Nanobody design against a putative gamma-glutamylcyclotransferase

The site on this putative gamma-glutamylcyclotransferase from Hellea balneolensis is chemically mixed. Glycine-rich loops and short strands present bare backbone alongside nonpolar, acidic and basic side chains. A binder has to cover the nonpolar surface while compensating the polar groups for the water it displaces.

Target sequence: MSGHYENTAFAMPALGAPKMAKPDNSATRLFVYGTLAPGEENHHIMDGMRGEWKPAHVNGRRMDSGWGVQNRHPGFIPDAKAEPVRGLVFISDDLPQNWARLDRFEGADYHREPVVATLEDGNTVNAQIYRVFVSKRKH

Starting nanobody (VHH) sequence: EVQLVESGGGLVQAGESLRLSCAASGSNIAFLPVGWYRQPPGKQREGVAAINFFDNITYAESVKGRFAISKANAKNTVYLQMNSLRPEDTAVYYCKVTTGRKTYWGQGTQVTVSS

Predicted structure:
């Protein structure tokens, strides 16, 4: 049970959807609600990826701190029934070759998963998000 | 490319108010960090107020309770409301916007507060 920080949760997706199914387009989009955003503390981690940033929102709960180094960084818990929360979607064809690096940067407190983000024009897109989980000792 | 034009400076008496404007073009500042800085005579440029995309606001201690930063996203403009002005607020005031890794400054607007 002793864990290495090895990302061994690799599962080969056996999608099998041949025709009009494009690959999950969330692989080229990241919803950002914290320090990776333009002008923020860790935006430099996004260097080397070409793309664009669009305002968006995702339903859920954003907390200002409690995660990351010294618990100073924000967290997000997606919840389709919760209120919309503003953020930014980074759209880049360079993301697929950078997910492993971004996963390592985000570390053990953050978990990447798909979400639905709503753009300013009302259209929705699939994106990835680095979410958190609240401690089980929270009462 | 972002261009910033400050306006609203001038000569006022201590205790009066001024409202500075920074009109931006070339980018939508609604989702960018924006700030006001000032350079008093003979001194280095110092931060005054800032607001980011997530609406987190910071102020220099010397202006807290007297100055208020705000955005008017429909006008692509950021404001600095300056109340209860003091002679030590005399400075050239600059608007700053950060996009990705680039920082843009306006030309500045002079504020002079006479006693």
């Amino acid at each position: 049970m002793s864990g290495h920080y090895e990302n061994t949760a690799f599962a080969m997706p056996a999608l099998g959807a041949p025709k009009m199914a494009k690959p999950d387009n969330s692989a080229t989009r990241l919803f950002v609600y914290g320090t990776l955003a333009p002008g923020e503390e860790n935006h430099h981690i996004m260097d080397g990826m070409r793309g664009e940033w669009k305002p968006a929102h995702v339903n859920g709960r954003r907390m200002d701190s409690g995660w990351g180094v010294q618990n100073r960084h924000p967290g997000f818990i997606p919840d389709a029934k919760a209120e919309p929360v503003r953020g930014l979607v980074f759209i880049s064809d360079d993301l697929p070759q950078n997910w492993a690096r971004l996963d390592r940067f985000e570390g053990a407190d953050y978990h990447r998963e798909p979400v639905v983000a709503t753009l300013e024009d009302g259209n929705t897109v699939n994106a990835q998000i680095y979410r958190v989980f609240v401690s089980k000792r929270k009462h | 490319e972002v261009q910033l034009v400050e306006s609203g400076g001038g000569l006022v008496q201590a205790g009066e108010s001024l409202r500075l404007s920074c009109a931006a073009s070339g980018s939508n500042i609604a989702f960018l960090p924006v700030g006001w800085y000032r350079q008093p005579p003979g001194k280095q440029r110092e931060g005054v107020a800032a607001i980011n995309f997530f609406d987190n606001i910071t102020y220099a201690e010397s202006v807290k309770g007297r100055f208020a930063i705000s955005k008017a996203n429909a006008k692509n403009t950021v404001y600095l409301q300056m109340n209860s002005l003091r002679p030590e607020d005399t400075a050239v005031y600059y608007c700053k916007v950060t996009t990705g890794r680039k920082t843009y400054w306006g030309q500045g607007t002079q504020v002079t507060v006479s006693s």

Nothing here has been assayed, and all structures and effects on binding are a model's predictions. Residues are numbered sequentially along each chain, not by an antibody scheme.

In the starting model, the binder's CDR2 loop meets the target around Tyr33, Glu40 and Arg86. CDR1 lies against target Pro38, Gly39, Pro55 and Leu88, and CDR3 reaches target Gly39 and Asp47. Every mutation is in the binder. Each design is built on the running best and compared with it, beginning with the starting nanobody.

Design 1. Asn52Tyr and Phe54Leu both alter CDR2. Asn52 hydrogen-bonds to target Glu40, while Phe54 rests against target Tyr33, Gly34, Ala37 and Glu40. Predicted affinity decreases, and neither mutation is kept. The model cannot place this variant reliably. Tyrosine may be too long to preserve the hydrogen bond and leucine too small to replace the ring, but their effects cannot be separated.

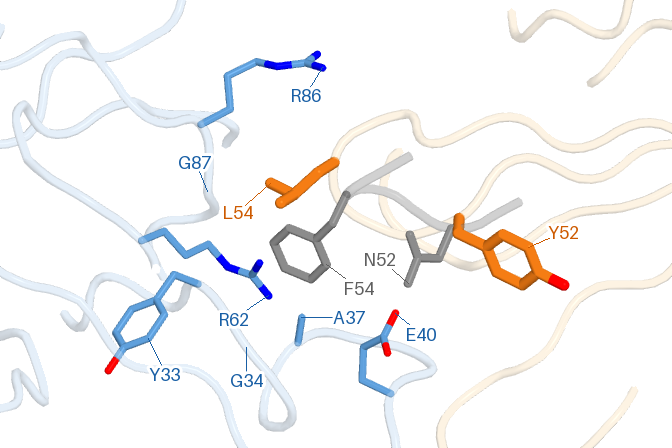
Phe54Leu and Asn52Tyr near target Tyr33, Ala37 and Glu40, with old side chains in gray, new ones in orange and target residues in blue. Each close-up shows one of several predicted models, with close polar atoms joined by dashes; the text goes by what most predictions agree on, which may be fewer bonds.

Design 2. Ala30Gln is paired with Phe53Leu. Ala30 only grazes target Arg86, whereas Phe53 lies along target Arg86, Gly87 and Leu88 and makes a backbone hydrogen bond to Arg86. The pair is expected to reduce affinity and is dropped. No dependable binding geometry emerges. Leucine may cover this strand less well than a flat ring, although the larger glutamine could also contribute.

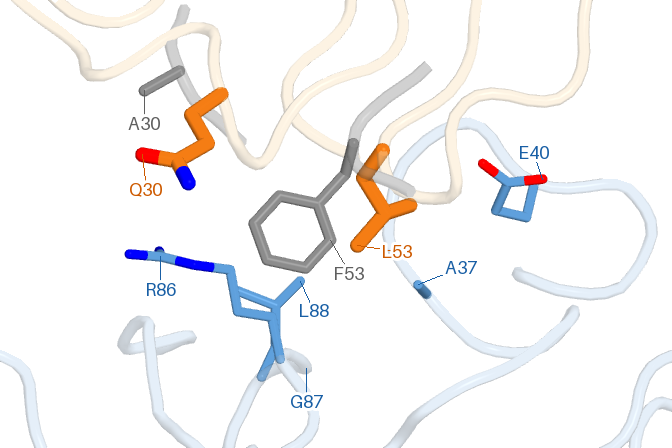
Phe53Leu and Ala30Gln beside target Arg86, Gly87 and Leu88.

Design 3. Phe31Glu replaces a ring that contacts target Pro55 and Leu88, and Gly100Ser changes a residue that brushes target Pro38, Gly39 and His43. Predicted affinity falls, so the running best stands. The variant's placement is uncertain. One plausible cost is putting a carboxylate against a nonpolar patch that cannot make up for its lost hydration.

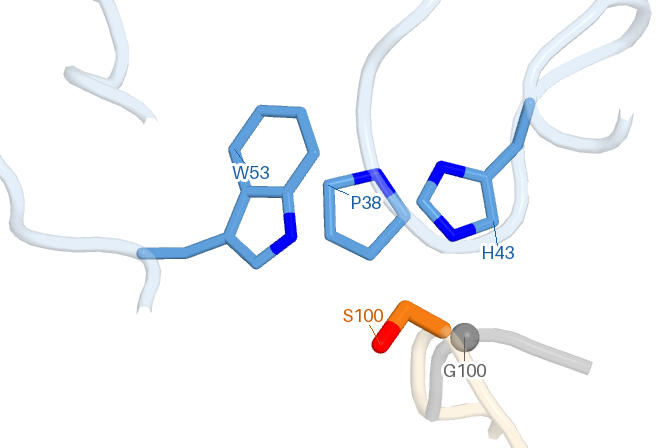
Gly100Ser, with the variant laid onto the earlier design's pose, near target Pro38, His43 and Trp53.

Design 4. Leu32Val and Asn52Ser shorten two side chains. Leu32 has marginal contact with target Pro38, and Asn52 supplies the hydrogen bond to target Glu40. The mutations are expected to reduce affinity and are set aside. The model settles on no clear complex. Serine may fall short of the glutamate, or the branched valine may disturb CDR1.

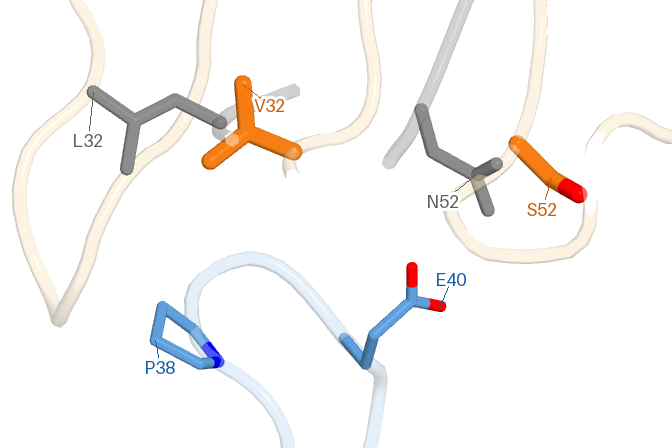
Asn52Ser and Leu32Val with target Pro38 and Glu40.

Design 5. Asn52Gln alone lengthens the amide side chain that bonds to target Glu40 by one methylene. Predicted affinity decreases, and asparagine stays. There is no trustworthy structure to inspect, but the loss belongs to this position. Since the functional group is unchanged, the likely requirement is asparagine's particular reach and geometry, which also fits the tyrosine and serine designs.

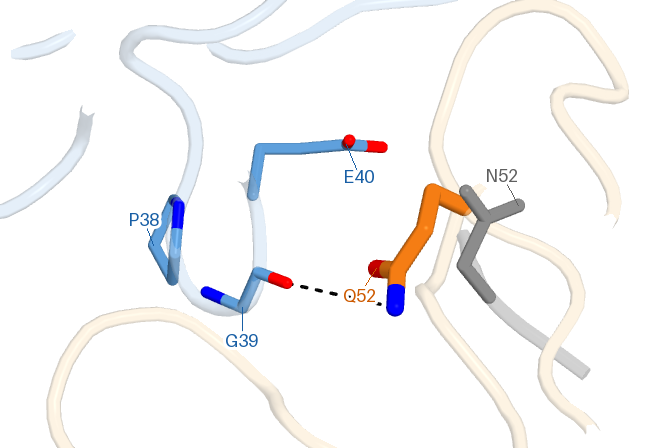
Asn52Gln next to target Pro38, Gly39 and Glu40.

Design 6. Leu32Met and Gly100Tyr change two lightly engaged residues, the first skimming target Pro38 and the second target Pro38, Gly39 and His43. The combination is expected to reduce affinity and is not retained. Its contacts are too uncertain to explain why. A light contact need not mean spare room, and glycine may allow a CDR3 turn that tyrosine resists.

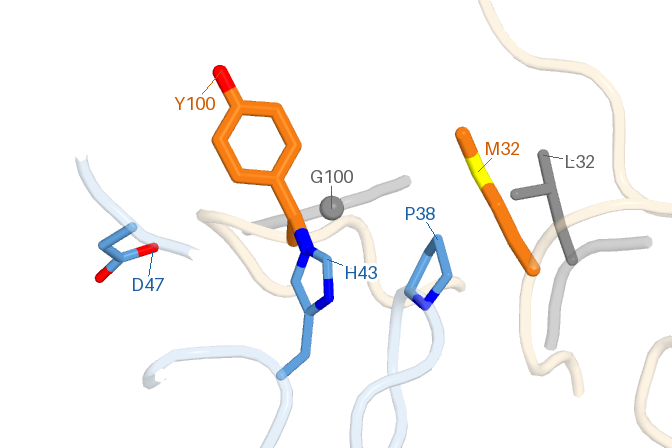
Gly100Tyr and Leu32Met near target Pro38, His43 and Asp47.

Design 7. Pro33Ser removes a proline that sits against target Pro38 and Gly39, while Phe53Pro introduces one where the ring follows target Arg86, Gly87 and Leu88. Predicted affinity declines, and both are discarded. The binding mode is unresolved. Proline at 53 lacks both the aromatic surface and a backbone NH, so it could upset the packing and the backbone bond to target Arg86. Serine may also loosen CDR1.

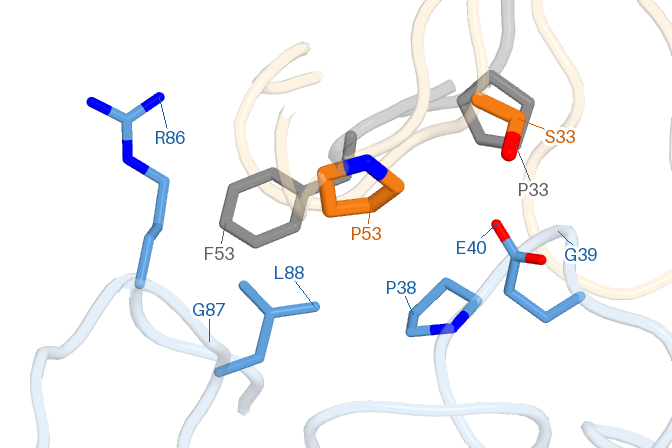
Phe53Pro and Pro33Ser with target Pro38, Gly39, Arg86 and Leu88.

Design 8. Pro33Gly and Gly100Met act on residues facing target Pro38 and Gly39, which the proline contacts closely and the glycine only faintly. The design is expected to reduce affinity, leaving the running best unchanged. It cannot be positioned with confidence. Adding flexibility to CDR1 while removing it from CDR3 may distort either loop.

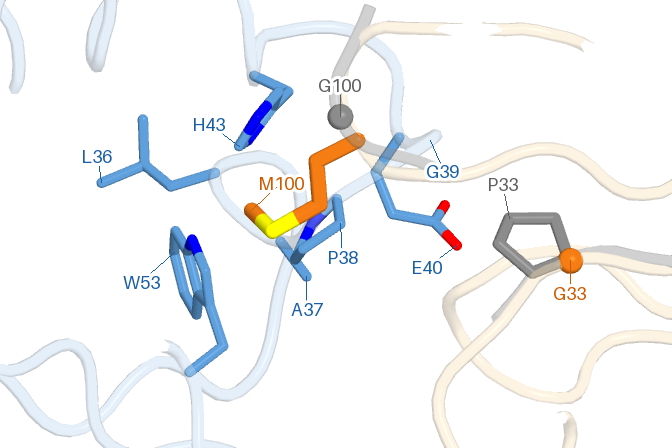
Gly100Met and Pro33Gly, with the variant superimposed on the earlier design's pose, near target Pro38, Gly39 and His43.

Design 9. Phe54Trp enlarges the aromatic side chain lying against target Tyr33, Gly34, Ala37 and Glu40. Predicted affinity increases, and this becomes the running best. Trp54 keeps those contacts, extends to target Arg62 and Gly87, and hydrogen-bonds to the backbone of target Arg86. The indole probably suits this recess because it fills more space and brings an NH donor that phenylalanine lacks.

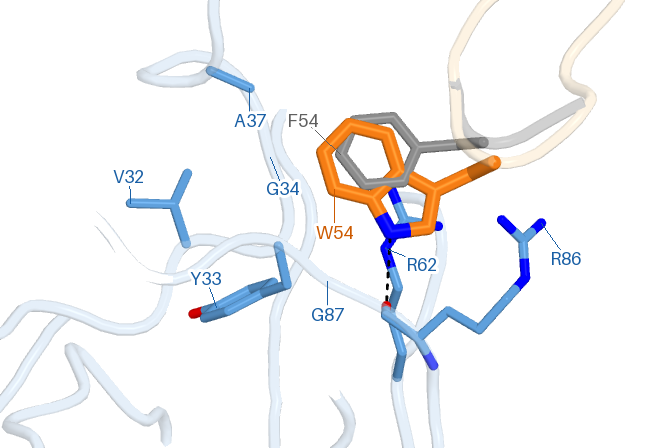
Phe54Trp among target Tyr33, Gly34, Ala37, Arg62, Arg86 and Gly87.

Design 10. Asp55Trp and Arg101Asn replace two charged residues. Asp55 forms a salt bridge with target Arg86, and Arg101 both leans on target Asp47 and pairs with its charge. Predicted affinity decreases sharply, and neither is carried forward. No reliable complex is obtained. Removing both ion pairs is a likely cause, though the bulk of tryptophan may matter too, and neither bridge is tested alone.

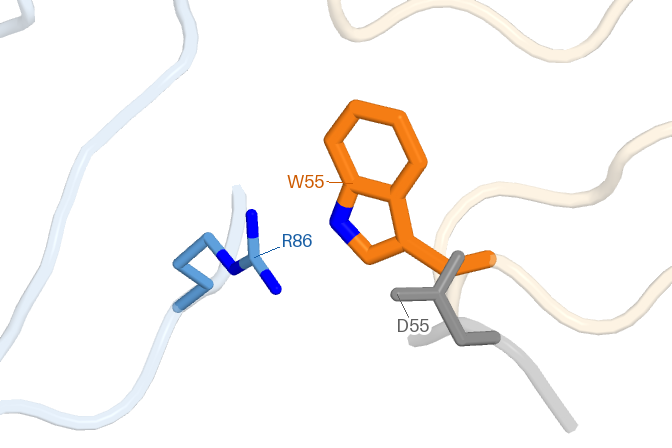
Asp55Trp beside target Arg86.

Design 11. Pro33Thr and Gly100Ile introduce beta-branched side chains. In the running best, Pro33 rests on target Gly39, and Gly100 just reaches target Pro38, Gly39 and His43. The pair is expected to reduce affinity greatly and is dropped. With the bound arrangement in doubt, one can only infer that branching may crowd this target loop or change the binder's backbone shape.

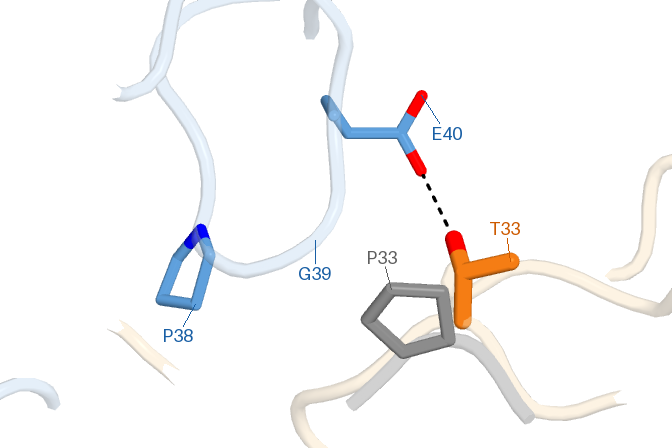
Pro33Thr facing target Pro38, Gly39 and Glu40.

Design 12. Pro33Ile changes the contact with target Gly39, and Trp54Phe reverts the residue that spans target Tyr33 to Arg62 and bonds to the Arg86 backbone. Predicted affinity drops steeply, so Pro33 and Trp54 remain. The model finds no convincing orientation. Losing the indole presumably explains part of this, but the loss exceeds the gain in design 9, suggesting that isoleucine at 33 carries its own cost.

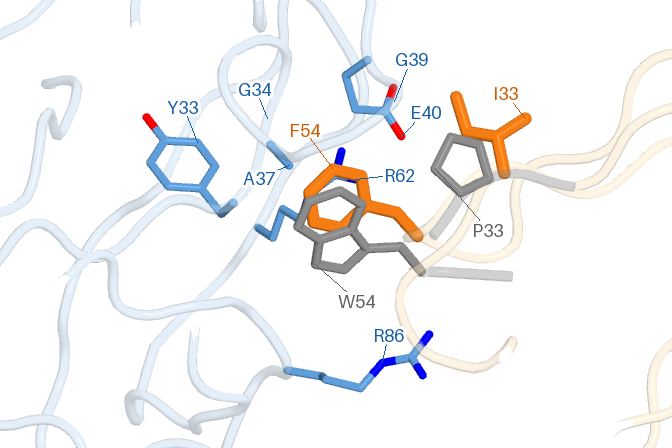
Trp54Phe and Pro33Ile near target Tyr33, Gly39, Arg62 and Arg86.

Design 13. Phe31Ser, made alone, exchanges the ring touching target Pro55 and Leu88 for a small polar side chain. It is expected to reduce affinity substantially and is not kept. Although the new contacts cannot be assigned, this design isolates the importance of Phe31. Serine probably leaves the nonpolar patch uncovered, a reading consistent with the glutamate in design 3.

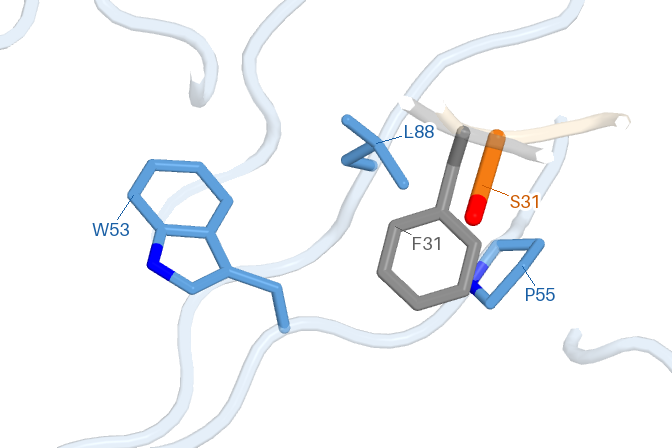
Phe31Ser opposite target Trp53, Pro55 and Leu88.

Design 14. Ala30Ser and Phe53Tyr each add a hydroxyl. Ala30 has no persistent target contact in the running best, while Phe53 covers target Arg86, Gly87 and Leu88 and makes the backbone bond to Arg86. Predicted affinity increases greatly, and both mutations enter the running best. Tyr53 preserves those interactions and adds a hydrogen bond to the backbone of target Gly87, and binder Asn52 now also packs against target Glu40. Ser30 finds no steady partner. The contacts point toward tyrosine as the cause, but an indirect contribution from serine cannot be excluded.

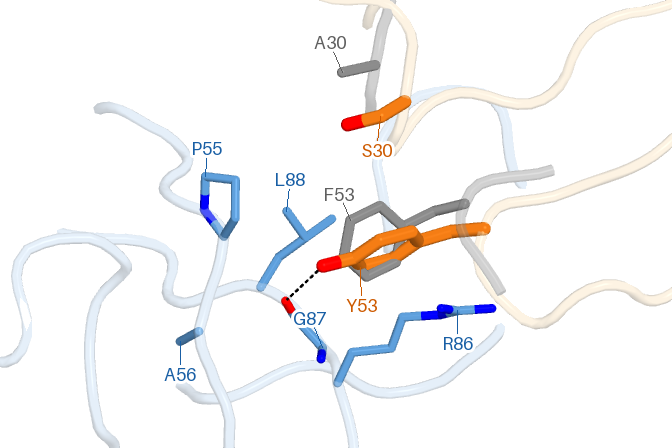
Phe53Tyr and Ala30Ser with target Pro55, Arg86, Gly87 and Leu88.

Design 15. Tyr53Gly removes the side chain lying along target Arg86, Gly87 and Leu88, and Asp55Glu lengthens the acid paired with target Arg86. Predicted affinity decreases markedly, and the running best holds. The variant has no well-defined position on the target. Glutamate keeps the charge, so loss of the ring seems the likelier cause, in line with the leucine and proline designs, though the longer acid could also fit poorly.

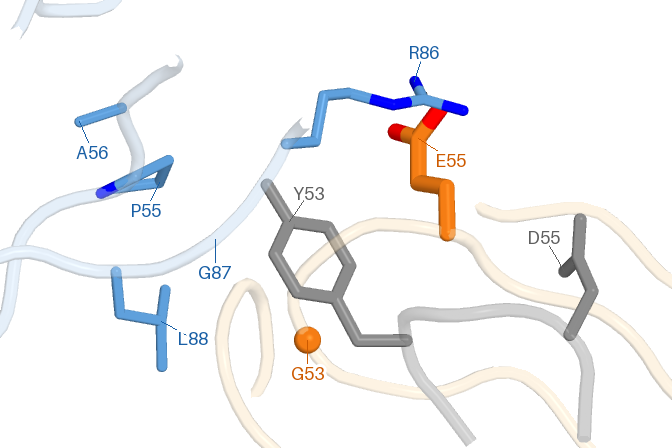
Tyr53Gly and Asp55Glu alongside target Arg86, Gly87 and Leu88.

Design 16. Ile29Ser and Thr98Ser trim branched side chains in CDR1 and CDR3. Ile29 makes no lasting contact with the target, and Thr98 presses against target Gly39. The pair is expected to enhance affinity and joins the running best. Ser29 has no regular contact either, and Ser98 only brushes target Pro38 and Gly39. The gains appear elsewhere, as binder Phe31 picks up target Pro38 and Trp53, and binder Leu32 closes onto target Pro38. Smaller side chains may let CDR1 settle more snugly, though neither mutation can be credited alone.

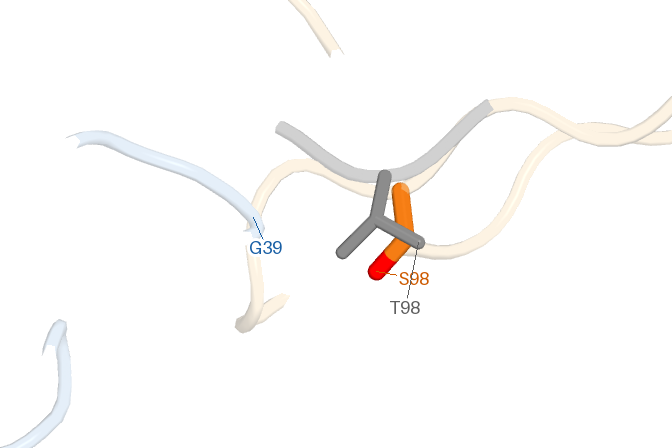
Thr98Ser next to target Gly39.

Design 17. Thr99Ile puts a nonpolar side chain on a residue whose backbone hydrogen-bonds to the backbone of target Gly39. Predicted affinity is essentially unchanged, and threonine is retained. Ile99 lies against target Pro38, and the backbone bond is no longer seen. The new packing may roughly offset the lost polar interaction.

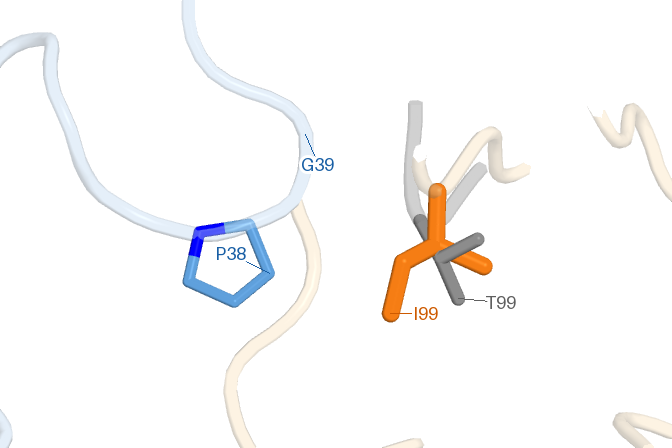
Thr99Ile near target Pro38 and Gly39.

The overall best is design 16, which carries Ile29Ser, Ala30Ser, Phe53Tyr, Phe54Trp and Thr98Ser. Its predicted affinity is far higher than that of the starting nanobody, and its interface is modelled with confidence.

Final sequence: EVQLVESGGGLVQAGESLRLSCAASGSNSSFLPVGWYRQPPGKQREGVAAINYWDNITYAESVKGRFAISKANAKNTVYLQMNSLRPEDTAVYYCKVSTGRKTYWGQGTQVTVSS

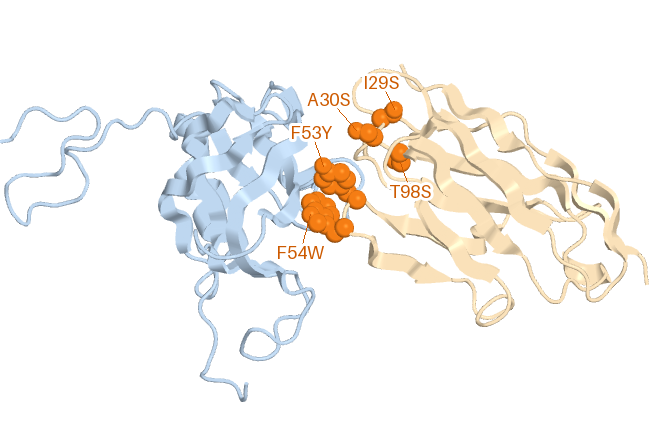
The whole final complex, with the target in pale blue, the binder in pale orange and side chains that differ from the start as orange spheres.

The predictions favor an interface carried by three aromatic binder residues. Phe31 covers the nonpolar patch of target Pro38, Trp53, Pro55 and Leu88. Trp54 fills the space among target Tyr33, Gly34, Ala37, Glu40, Arg62 and Gly87 while bonding to the Arg86 backbone, and it is the only gain traced to a single mutation. Tyr53 follows the target strand from Arg86 to Leu88. Its extra hydrogen bond to target Gly87 does not appear in the final model, so the case for a ring there is firmer than the case for that bond.

Around these rings, the models favor polar groups of suitable length and charge, with binder Asn52 meeting target Glu40 and binder Arg101 meeting target Asp47. The final complex also has hydrogen bonds from binder Asn56 to target Asp64 and between the backbones of binder Thr99 and target Gly39. Charge pairing near target Arg86 is less settled, because its salt bridge to binder Asp55 is absent from that complex and binder Lys71 places a like charge nearby.

Facing target Pro38 and Gly39, the predictions favor keeping binder Leu32, Pro33 and Gly100, and they support small serines at 29 and 98, although all of this evidence comes from paired mutations. They argue against small or charged residues at binder position 31, nonaromatic residues at 53 or 54, a change of reach at 52, and removing the charges at 55 and 101 together.